User: The target is a GGDEF domain-containing protein from the Asgard group.

Target sequence: MALETVEELIIFIDLDNFKEISEEQGWVNYKPNEITGTLTELIANFIRKHVGEVIYGLDEKRGTEECMLRLAGALSHEIIISDLEYIASRIREIGFECGCETSVSIGVSRGPYTPIRPTGPYQWSKRLFKGQAQRLAHKALKKAKRQGGNRIVFL

Starting binder sequence: SRARRNRELLRELLALALLSQRKPTPEGVAFARRAIFSGSDEELPPEDARAALEFYDRNRAKFEKLAEKSERYRQIIEVVEERR

Backbone model:
């Protein structure tokens, strides 16, 4: 008998090659564009559905290029992965509508979230993500990127 | 195999069409997810293949622009042209 349990998940999401794409499209970084605005909406809906927490990155004012999410409960991993695949598919489709080839890479790990400790003015001093789950999710994201992007890696 | 790759590309083309609808259906979303991430190579029914080709025709300029910098979109164009 396979028992699927609700666990705390750490999820990193990151647009692939977005700096280059943004430059080619002439998009500025002080307001959302079609891609970053859509990603913001998709993440907001995902967090609402799964009763999750945005740890870092969701940005309605400038648009979202990367984020770290925490899910403390609720649905099965199968449902969560399916919903992440939907987000990735939508980013592919919106890129097509805009005439550019866009995608996201997503890294997922399980385990408790280790709170971010305050340090100087650099809010994303990411080496302060010392929990095993955060390190694994970051490693998973890096693996997704090394494999060519546009994929989800669950470690 | 080349034939398997061509079937996968045509399914991806249909996936774009289904996701581009103003209000995508749950069935279309499930299809698109599988086409993009599972690499399904099942042959499309003729009606679905026609819908994919019609979507390409309506968006030809966009596909051609994307193909200038994307091998994937270039491959999609090749599959469409082979079926004509």
């Amino acid at each position: 008998m396979a028992l699927e349990t609700v666990e705390e998940l750490i999820i990193f999401i990151d647009l692939d090659n977005f700096k280059e794409i943004s430059e080619e499209q002439g998009w500025v970084n002080y307001k959302p564009n079609e891609i970053t605005g859509t990603l913001t909406e998709l993440i907001a809906n995902f967090i609402r559905k799964h009763v999750g927490e945005v740890i870092y990155g969701l940005d309605e004012k400038r648009g979202t290029e990367e984020c770290m999410l925490r899910l403390a409960g609720a649905l099965s991993h199968e449902i969560i992965i399916s919903d992440l695949e939907y987000i990735a598919s939508r980013i592919r489709e919106i890129g097509f509508e805009c005439g550019c080839e866009t995608s996201v890479s997503i890294g997922v790990s399980r385990g408790p979230y280790t709170p971010i400790r305050p340090t100087g003015p650099y809010q994303w001093s990411k080496r302060l993500f010392k929990g095993q789950a955060q390190r694994l999710a970051h490693k998973a994201l890096k693996k997704a990127k090394r494999q060519g992007g546009n994929r989800i890696v669950f470690l | 195999s080349r034939a398997r790759r061509n079937r996968e590309l045509l399914r991806e083309l249909l996936a774009l069409a289904l996701l581009s609808q103003r209000k995508p259906t749950p069935e279309g979303v499930a299809f698109a997810r599988r086409a993009i991430f599972s690499g399904s190579d099942e042959e499309l029914p003729p009606e679905d293949a026609r819908a994919a080709l019609e979507f390409y025709d309506r968006n030809r300029a966009k596909f051609e622009k994307l193909a200038e910098k994307s091998e994937r979109y270039r491959q999609i164009i090749e599959v469409v042209e082979e079926r004509r």

Every structure here, and every gain, loss or lack of change in binding, is a computational estimate rather than a measurement.

With the starting binder as the reference, does tryptophan in place of its Glu12, plus alanine in place of Tyr73, give a stronger binder?

Model: No, it is predicted to be much weaker, with no reliable bound structure. In the reference, Glu12 forms a salt bridge with the target's Arg92, and Tyr73 rests against its Phe96 and Glu101. Tryptophan removes the charge and alanine removes the ring, so either could be responsible.

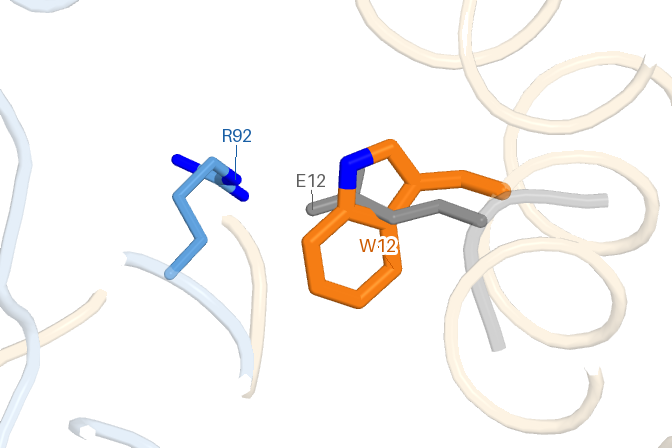
Tryptophan in place of Glu12 near the target's Arg92, with the old side chain gray, the new one orange and target residues blue. The close-ups each come from a single predicted structure, whose polar contacts are dashed; the text counts only contacts that most of the models share.

User: How does binding shift, if at all, with leucine in place of Phe37 and isoleucine in place of Leu66?

Model: Predicted binding hardly shifts, so the reference stays. Leu37 keeps the phenylalanine's contacts with the target's Glu85 and Ala88, trading Ser89 for Asn150. Ile66, like the leucine, lies against the target's Phe96, Gly99 and Cys100. Both replacements remain hydrophobic, which probably explains the tolerance.

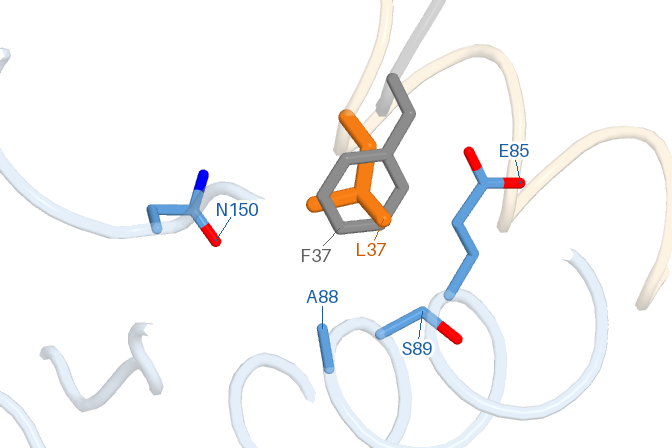
Leucine in place of Phe37, with the target's Glu85, Ala88, Ser89 and Asn150.

User: Do leucine in place of Val29 and valine in place of Tyr73 tighten or loosen the complex?

Model: They greatly loosen the modelled complex, leaving its arrangement uncertain. Val29, on the binder's second helix, normally meets the target's Tyr86, where leucine may fit poorly. Valine probably cannot cover the target's Phe96 as Tyr73 does, and this trial shares the loss of that ring with the first.

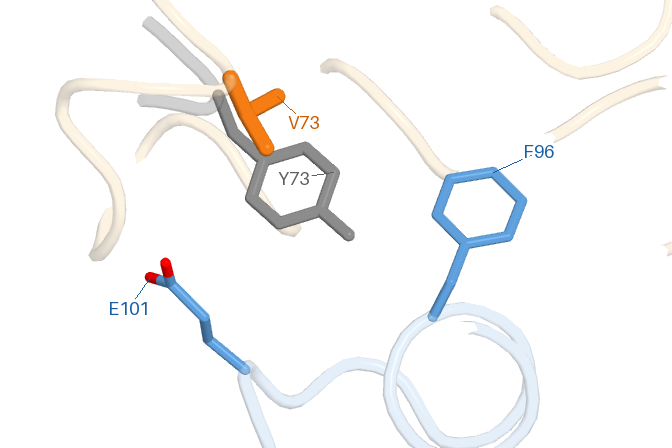
Valine in place of Tyr73, with the target's Phe96 and Glu101.

User: Do glycine in place of Phe55 and aspartate in place of Asn59 tend to improve or spoil binding?

Model: They are predicted to spoil it badly, and no dependable complex emerges. Both original residues reach from the binder's third helix to the target's Phe96. Glycine removes a ring and can destabilize a helix, while aspartate puts a charge beside a nonpolar surface. Either may hurt.

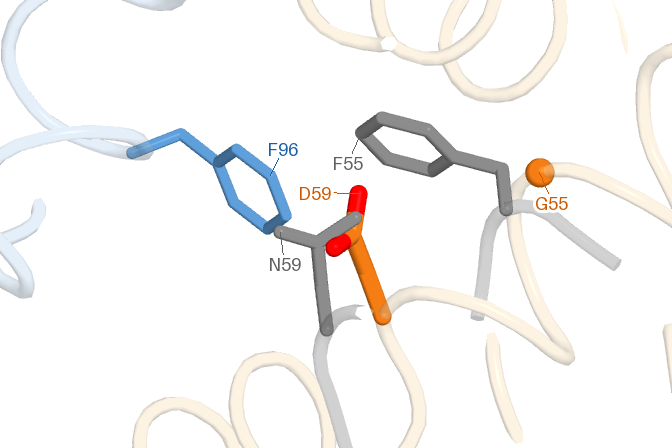
Glycine in place of Phe55 and aspartate in place of Asn59, with the target's Phe96.

User: Is the binder stronger with isoleucine in place of Leu16 and asparagine in place of Ser70?

Model: No, it is expected to be far weaker, without a trustworthy placement on the target. Leu16, on the first helix, also touches the target's Phe96, and Ser70, in a loop, hydrogen-bonds to its Glu101. Both replacements preserve the general chemistry, so shape may be the problem.

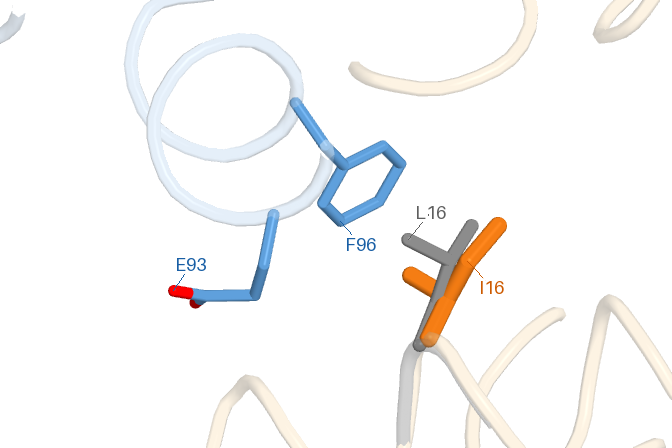
Isoleucine in place of Leu16, laid onto the reference's pose, with the target's Glu93 and Phe96.

User: Which way does binding shift with tyrosine in place of Phe63 and lysine in place of Leu66?

Model: Predicted binding shifts sharply downward, and the docking becomes unreliable. Phe63 and Leu66 both sit against the target's Phe96. Adding a hydroxyl and a charge there plausibly works against burial of that ring, whereas the tolerated isoleucine at 66 keeps the patch nonpolar.

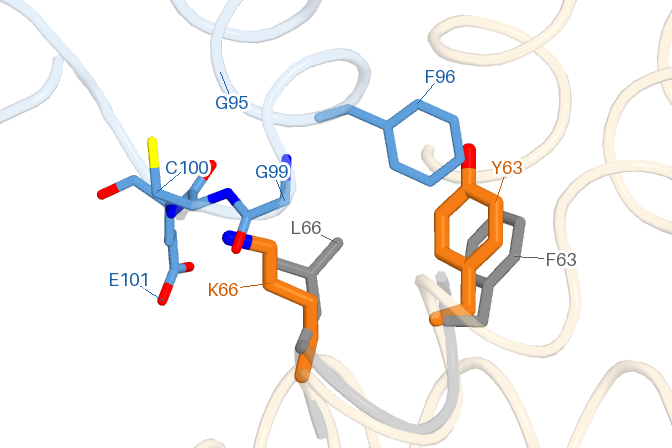
Tyrosine in place of Phe63 and lysine in place of Leu66, laid onto the reference's pose, with the target's Phe96, Gly99 and Cys100.

User: Is the complex tighter or looser with asparagine in place of Lys62 and leucine in place of Lys69?

Model: The modelled complex is much looser, with no clear binding mode. Lys62 lies along the target's Phe96 and engages its Glu97 through a salt bridge and a backbone hydrogen bond. Lys69 pairs with the target's Glu24. Neither replacement is charged, so lost attraction is a likely cause.

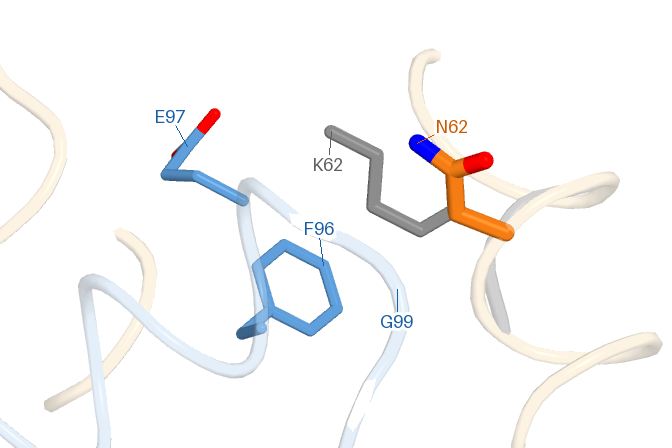
Asparagine in place of Lys62, laid onto the reference's pose, with the target's Phe96, Glu97 and Gly99.

User: Do isoleucine in place of Glu27 and valine in place of Ser38 improve or spoil binding?

Model: They improve predicted binding, and this variant becomes the reference. Neither original loop residue has a lasting target contact. Ile27 still has none, and Val38 only grazes the target's Glu85. Elsewhere, the binder's Leu19 gains the target's Arg90 and Lys62 bonds to the backbone of Phe96, while hydrogen bonds from Ser20 to the target's Glu93 and from Arg33 to its Ser82 disappear. These contacts do not clearly explain the gain.

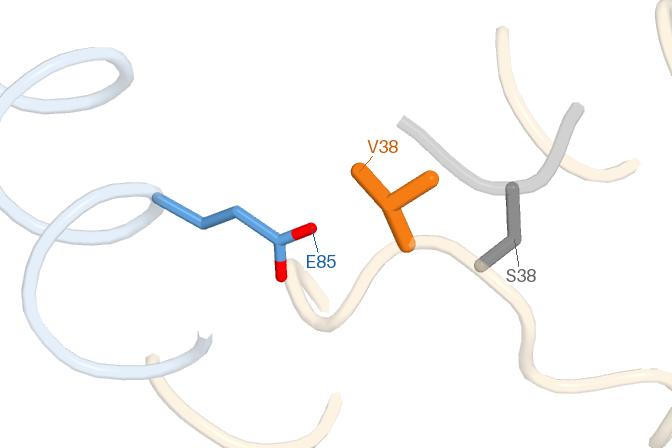
Valine in place of Ser38, with the target's Glu85.

User: Do glutamate in place of Arg33 and serine in place of Lys62 make a stronger binder?

Model: No, the prediction is a far weaker one that cannot be placed reliably. In the reference, Arg33 pairs with the target's Asp83 and leans on its Tyr86, though near its like-charged Lys49. Glutamate could repel Asp83, and serine is probably too short to reproduce Lys62's backbone bonds to the target's Phe96 and Glu97.

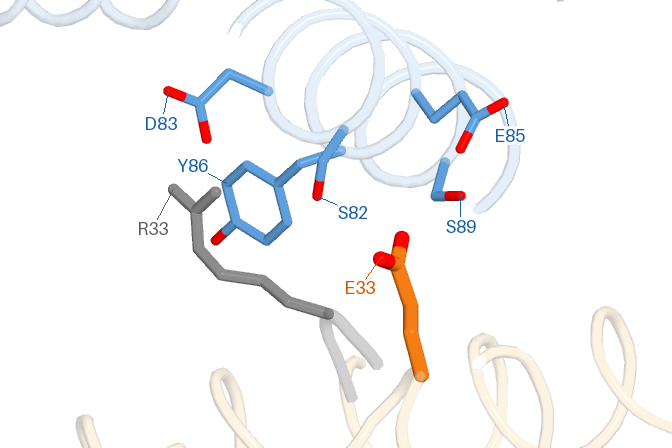
Glutamate in place of Arg33, laid onto the reference's pose, with the target's Ser82, Asp83, Glu85 and Tyr86.

User: How does binding shift with aspartate in place of Asn6 and glycine in place of Ile36?

Model: It shifts upward in the predictions, so both replacements join the reference. Position 6 has no regular target contact either way, and Gly36 gives up the isoleucine's contact with the target's Glu85. However, the binder's Val29 now meets the target's Ile79, Ala32 meets Ser82, and Arg33 forms a salt bridge with Glu78. Removing bulk may let the second helix settle differently, although glycine's effect is not isolated.

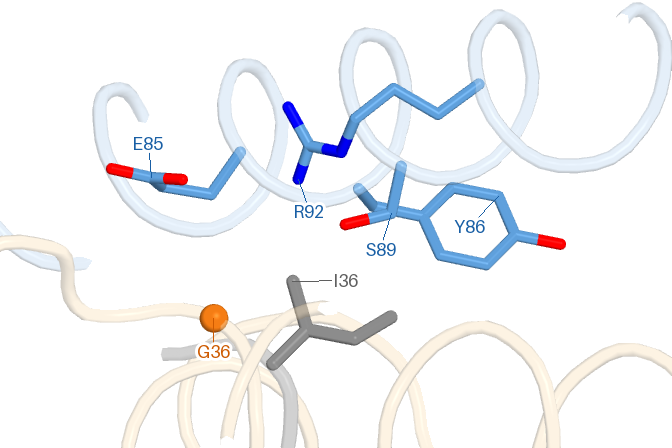
Glycine in place of Ile36, with the target's Glu85, Tyr86, Ser89 and Arg92.

User: Do aspartate in place of Phe31 and glycine in place of Phe55 tighten or loosen the complex?

Model: They loosen the computed complex considerably. Phe31 covers the target's Tyr86 and Ser89, and Phe55 its Phe96, but neither replacement holds a contact. The binder's Lys62 also loses its bond to the backbone of the target's Phe96. Stripping aromatic rings from separate patches probably outweighs a new contact between the binder's Phe37 and the target's Ser89.

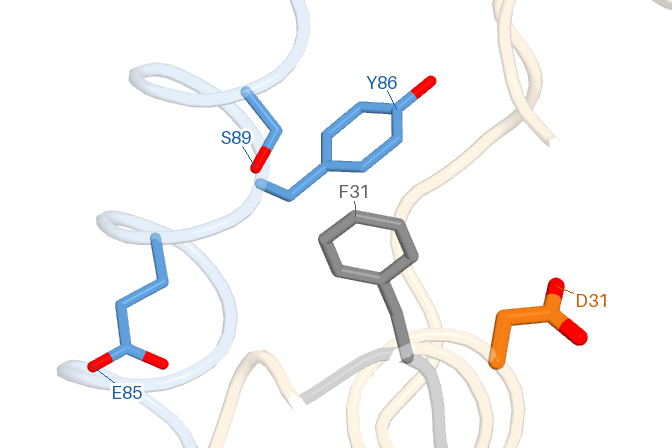
Aspartate in place of Phe31, with the target's Glu85, Tyr86 and Ser89.

User: Do asparagine in place of Leu19 and leucine in place of Phe55 help or spoil binding?

Model: They severely spoil predicted binding, leaving no credible bound structure. Leu19 lies across the target's Ser89, Arg90 and Glu93, where polar asparagine may fit less well. Leucine at 55 stays hydrophobic but, like glycine, lacks a ring to set against the target's Phe96.

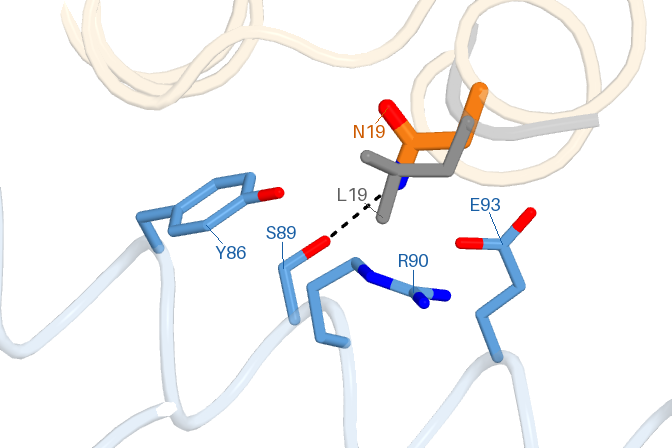
Asparagine in place of Leu19, with the target's Tyr86, Ser89, Arg90 and Glu93.

User: Is the variant with aspartate in place of Glu12 and arginine in place of Glu68 a stronger binder?

Model: No, it is predicted to be weaker. Glu12 now lies against the target's Arg92 and hydrogen-bonds to its Asn150. The shorter aspartate forms a salt bridge with Arg92 but misses Asn150, while position 68 stays uninvolved. The binder's Ile27 and Phe31 also lose the target's Tyr86, and Val29 loses Ile79, which the new bridge apparently cannot offset.

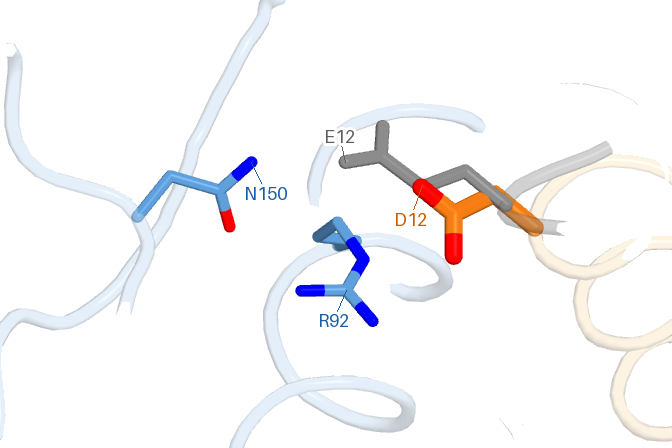
Aspartate in place of Glu12, with the target's Arg92 and Asn150.

User: Does binding shift with histidine in place of Leu66 and methionine in place of Tyr73?

Model: It shifts far downward in the model, and the binder's position becomes uncertain. Both original residues help enclose the target's Phe96. Histidine is more polar than leucine, and methionine lacks tyrosine's flat ring. The result fits the earlier trials at both positions without separating their effects.

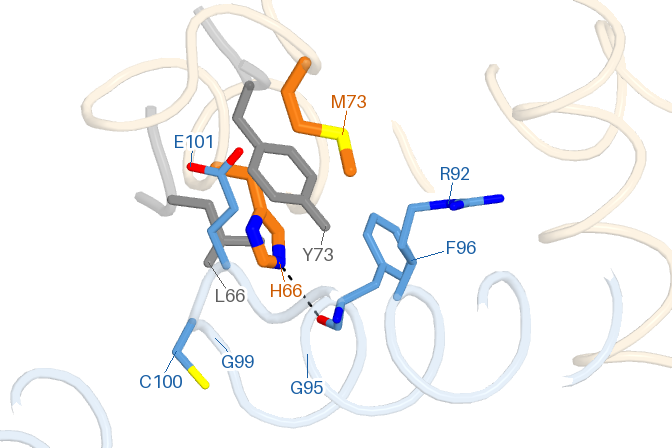
Histidine in place of Leu66 and methionine in place of Tyr73, with the target's Phe96, Gly99, Cys100 and Glu101.

User: Do tyrosine in place of Pro26 and asparagine in place of Ser70 tighten or loosen the complex?

Model: They loosen the predicted complex greatly, and no convincing arrangement remains. Pro26 only brushes the target's Tyr86, but its rigidity may shape the loop. Ser70 hydrogen-bonds to the target's Glu101, and both trials with asparagine there fare badly, suggesting that a small hydroxyl side chain fits better.

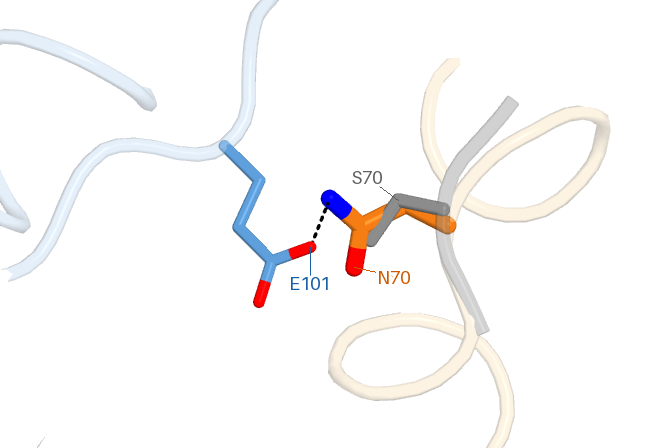
Asparagine in place of Ser70, with the target's Glu101.

User: Do histidine in place of Gly28 and methionine in place of Lys62 tend to improve or spoil binding?

Model: They tend to spoil it, by the predictions. Gly28 lightly touches the target's Ser82 and Asp83, but histidine keeps no contact, and the second helix loses the target's Glu78, Ile79 and Ser82. Met62 touches the target's Phe96 and Gly99 but cannot supply lysine's hydrogen bonds, so length alone seems insufficient.

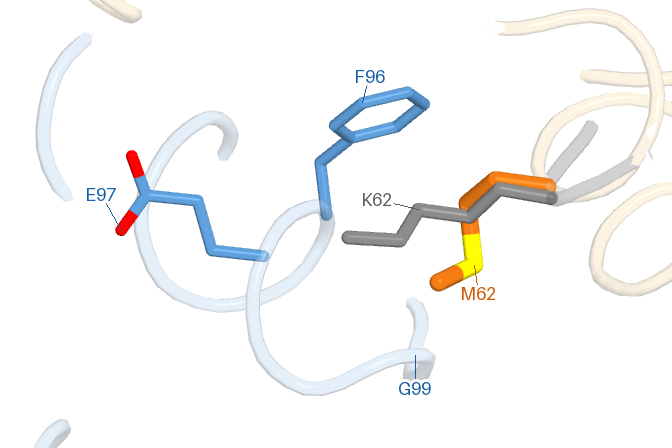
Methionine in place of Lys62, with the target's Phe96, Glu97 and Gly99.

User: Is the binder stronger with alanine in place of Gly28 and serine in place of Asp48?

Model: No, its computed binding is weaker. Position 48 makes no lasting contact in either form. Ala28 loses glycine's light touch on the target, the binder's Arg33 pairs with the target's Asp83, and Ile27, Val29 and Phe31 lose contacts with the target's Tyr86 or Ile79. As with histidine, a side chain at 28 may crowd or reshape the loop.

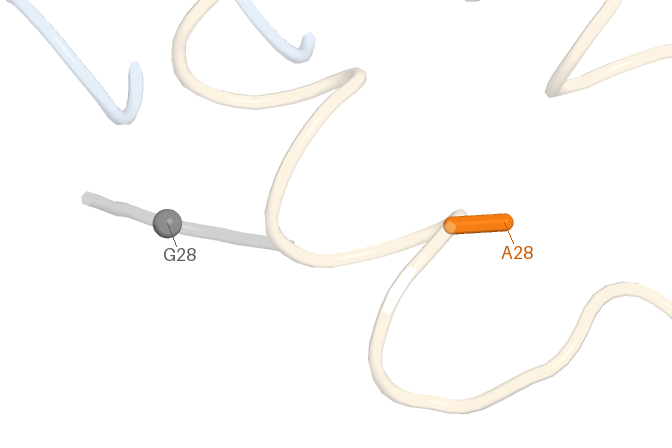
Alanine in place of Gly28, with the reference laid onto the variant's pose and no target residue close enough to draw.

User: How does binding shift with glutamate in place of Ile27 and valine in place of Ile77?

Model: Predicted binding shifts downward. In the reference, Ile27 rests on the target's Tyr86, a contact that the restored glutamate lacks, while position 77 stays off the interface. The binder's Val29 and Phe31 also lose their target contacts, despite new polar ones from Ser20, Ala32 and Arg33. This suggests a preference for a hydrophobic residue at 27.

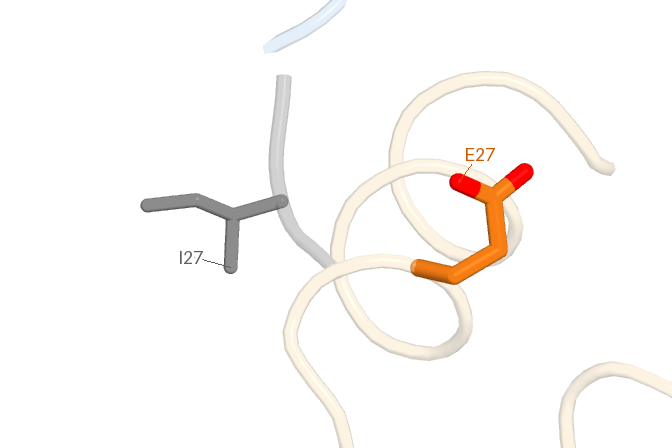
Glutamate in place of Ile27, with the reference laid onto the variant's pose and no target residue close enough to draw.

User: Which design comes out best overall?

Model: It is the reference carrying Asp6, Ile27, Gly36 and Val38. It is predicted to bind far better than the starting binder, with a confidently modelled interface.

Its sequence is: SRARRDRELLRELLALALLSQRKPTPIGVAFARRAGFVGSDEELPPEDARAALEFYDRNRAKFEKLAEKSERYRQIIEVVEERR

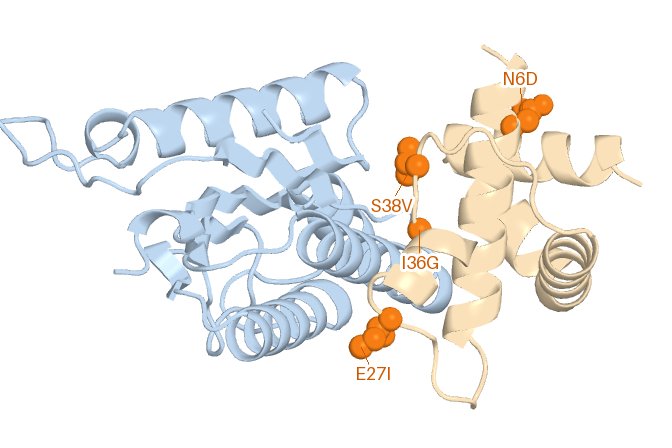
The final complex, with the target pale blue, the binder pale orange and side chains that differ from the start as orange spheres.

User: What does this target want from a binder?

Model: The predictions favor enclosing the target's Phe96 with the binder's Leu16, Phe55, Asn59, Phe63, Leu66 and Tyr73, keeping rings at 55, 63 and 73 and leucine or isoleucine at 66. Around that patch, they favor Lys62 reaching the target's backbone, Ser70 and Arg72 engaging its Glu101, and Glu12 meeting its Arg92 and Asn150.

Along the target's neighboring helix, they favor hydrophobic side chains: the binder's Leu19 against the target's Ser89, Arg90 and Glu93, Ile27 and Phe31 against Tyr86, and Val29 against Ile79. The binder's Arg33 supplies a positive charge for the target's Glu78, and glycines at 28 and 36 may allow a close approach.

They disfavor removing those rings, adding polarity at 19, 31, 63 or 66, replacing Lys62 with an uncharged residue, reversing the charge at 33, or enlarging Gly28 or Ser70. Because every trial pairs replacements, each single-position preference remains an inference.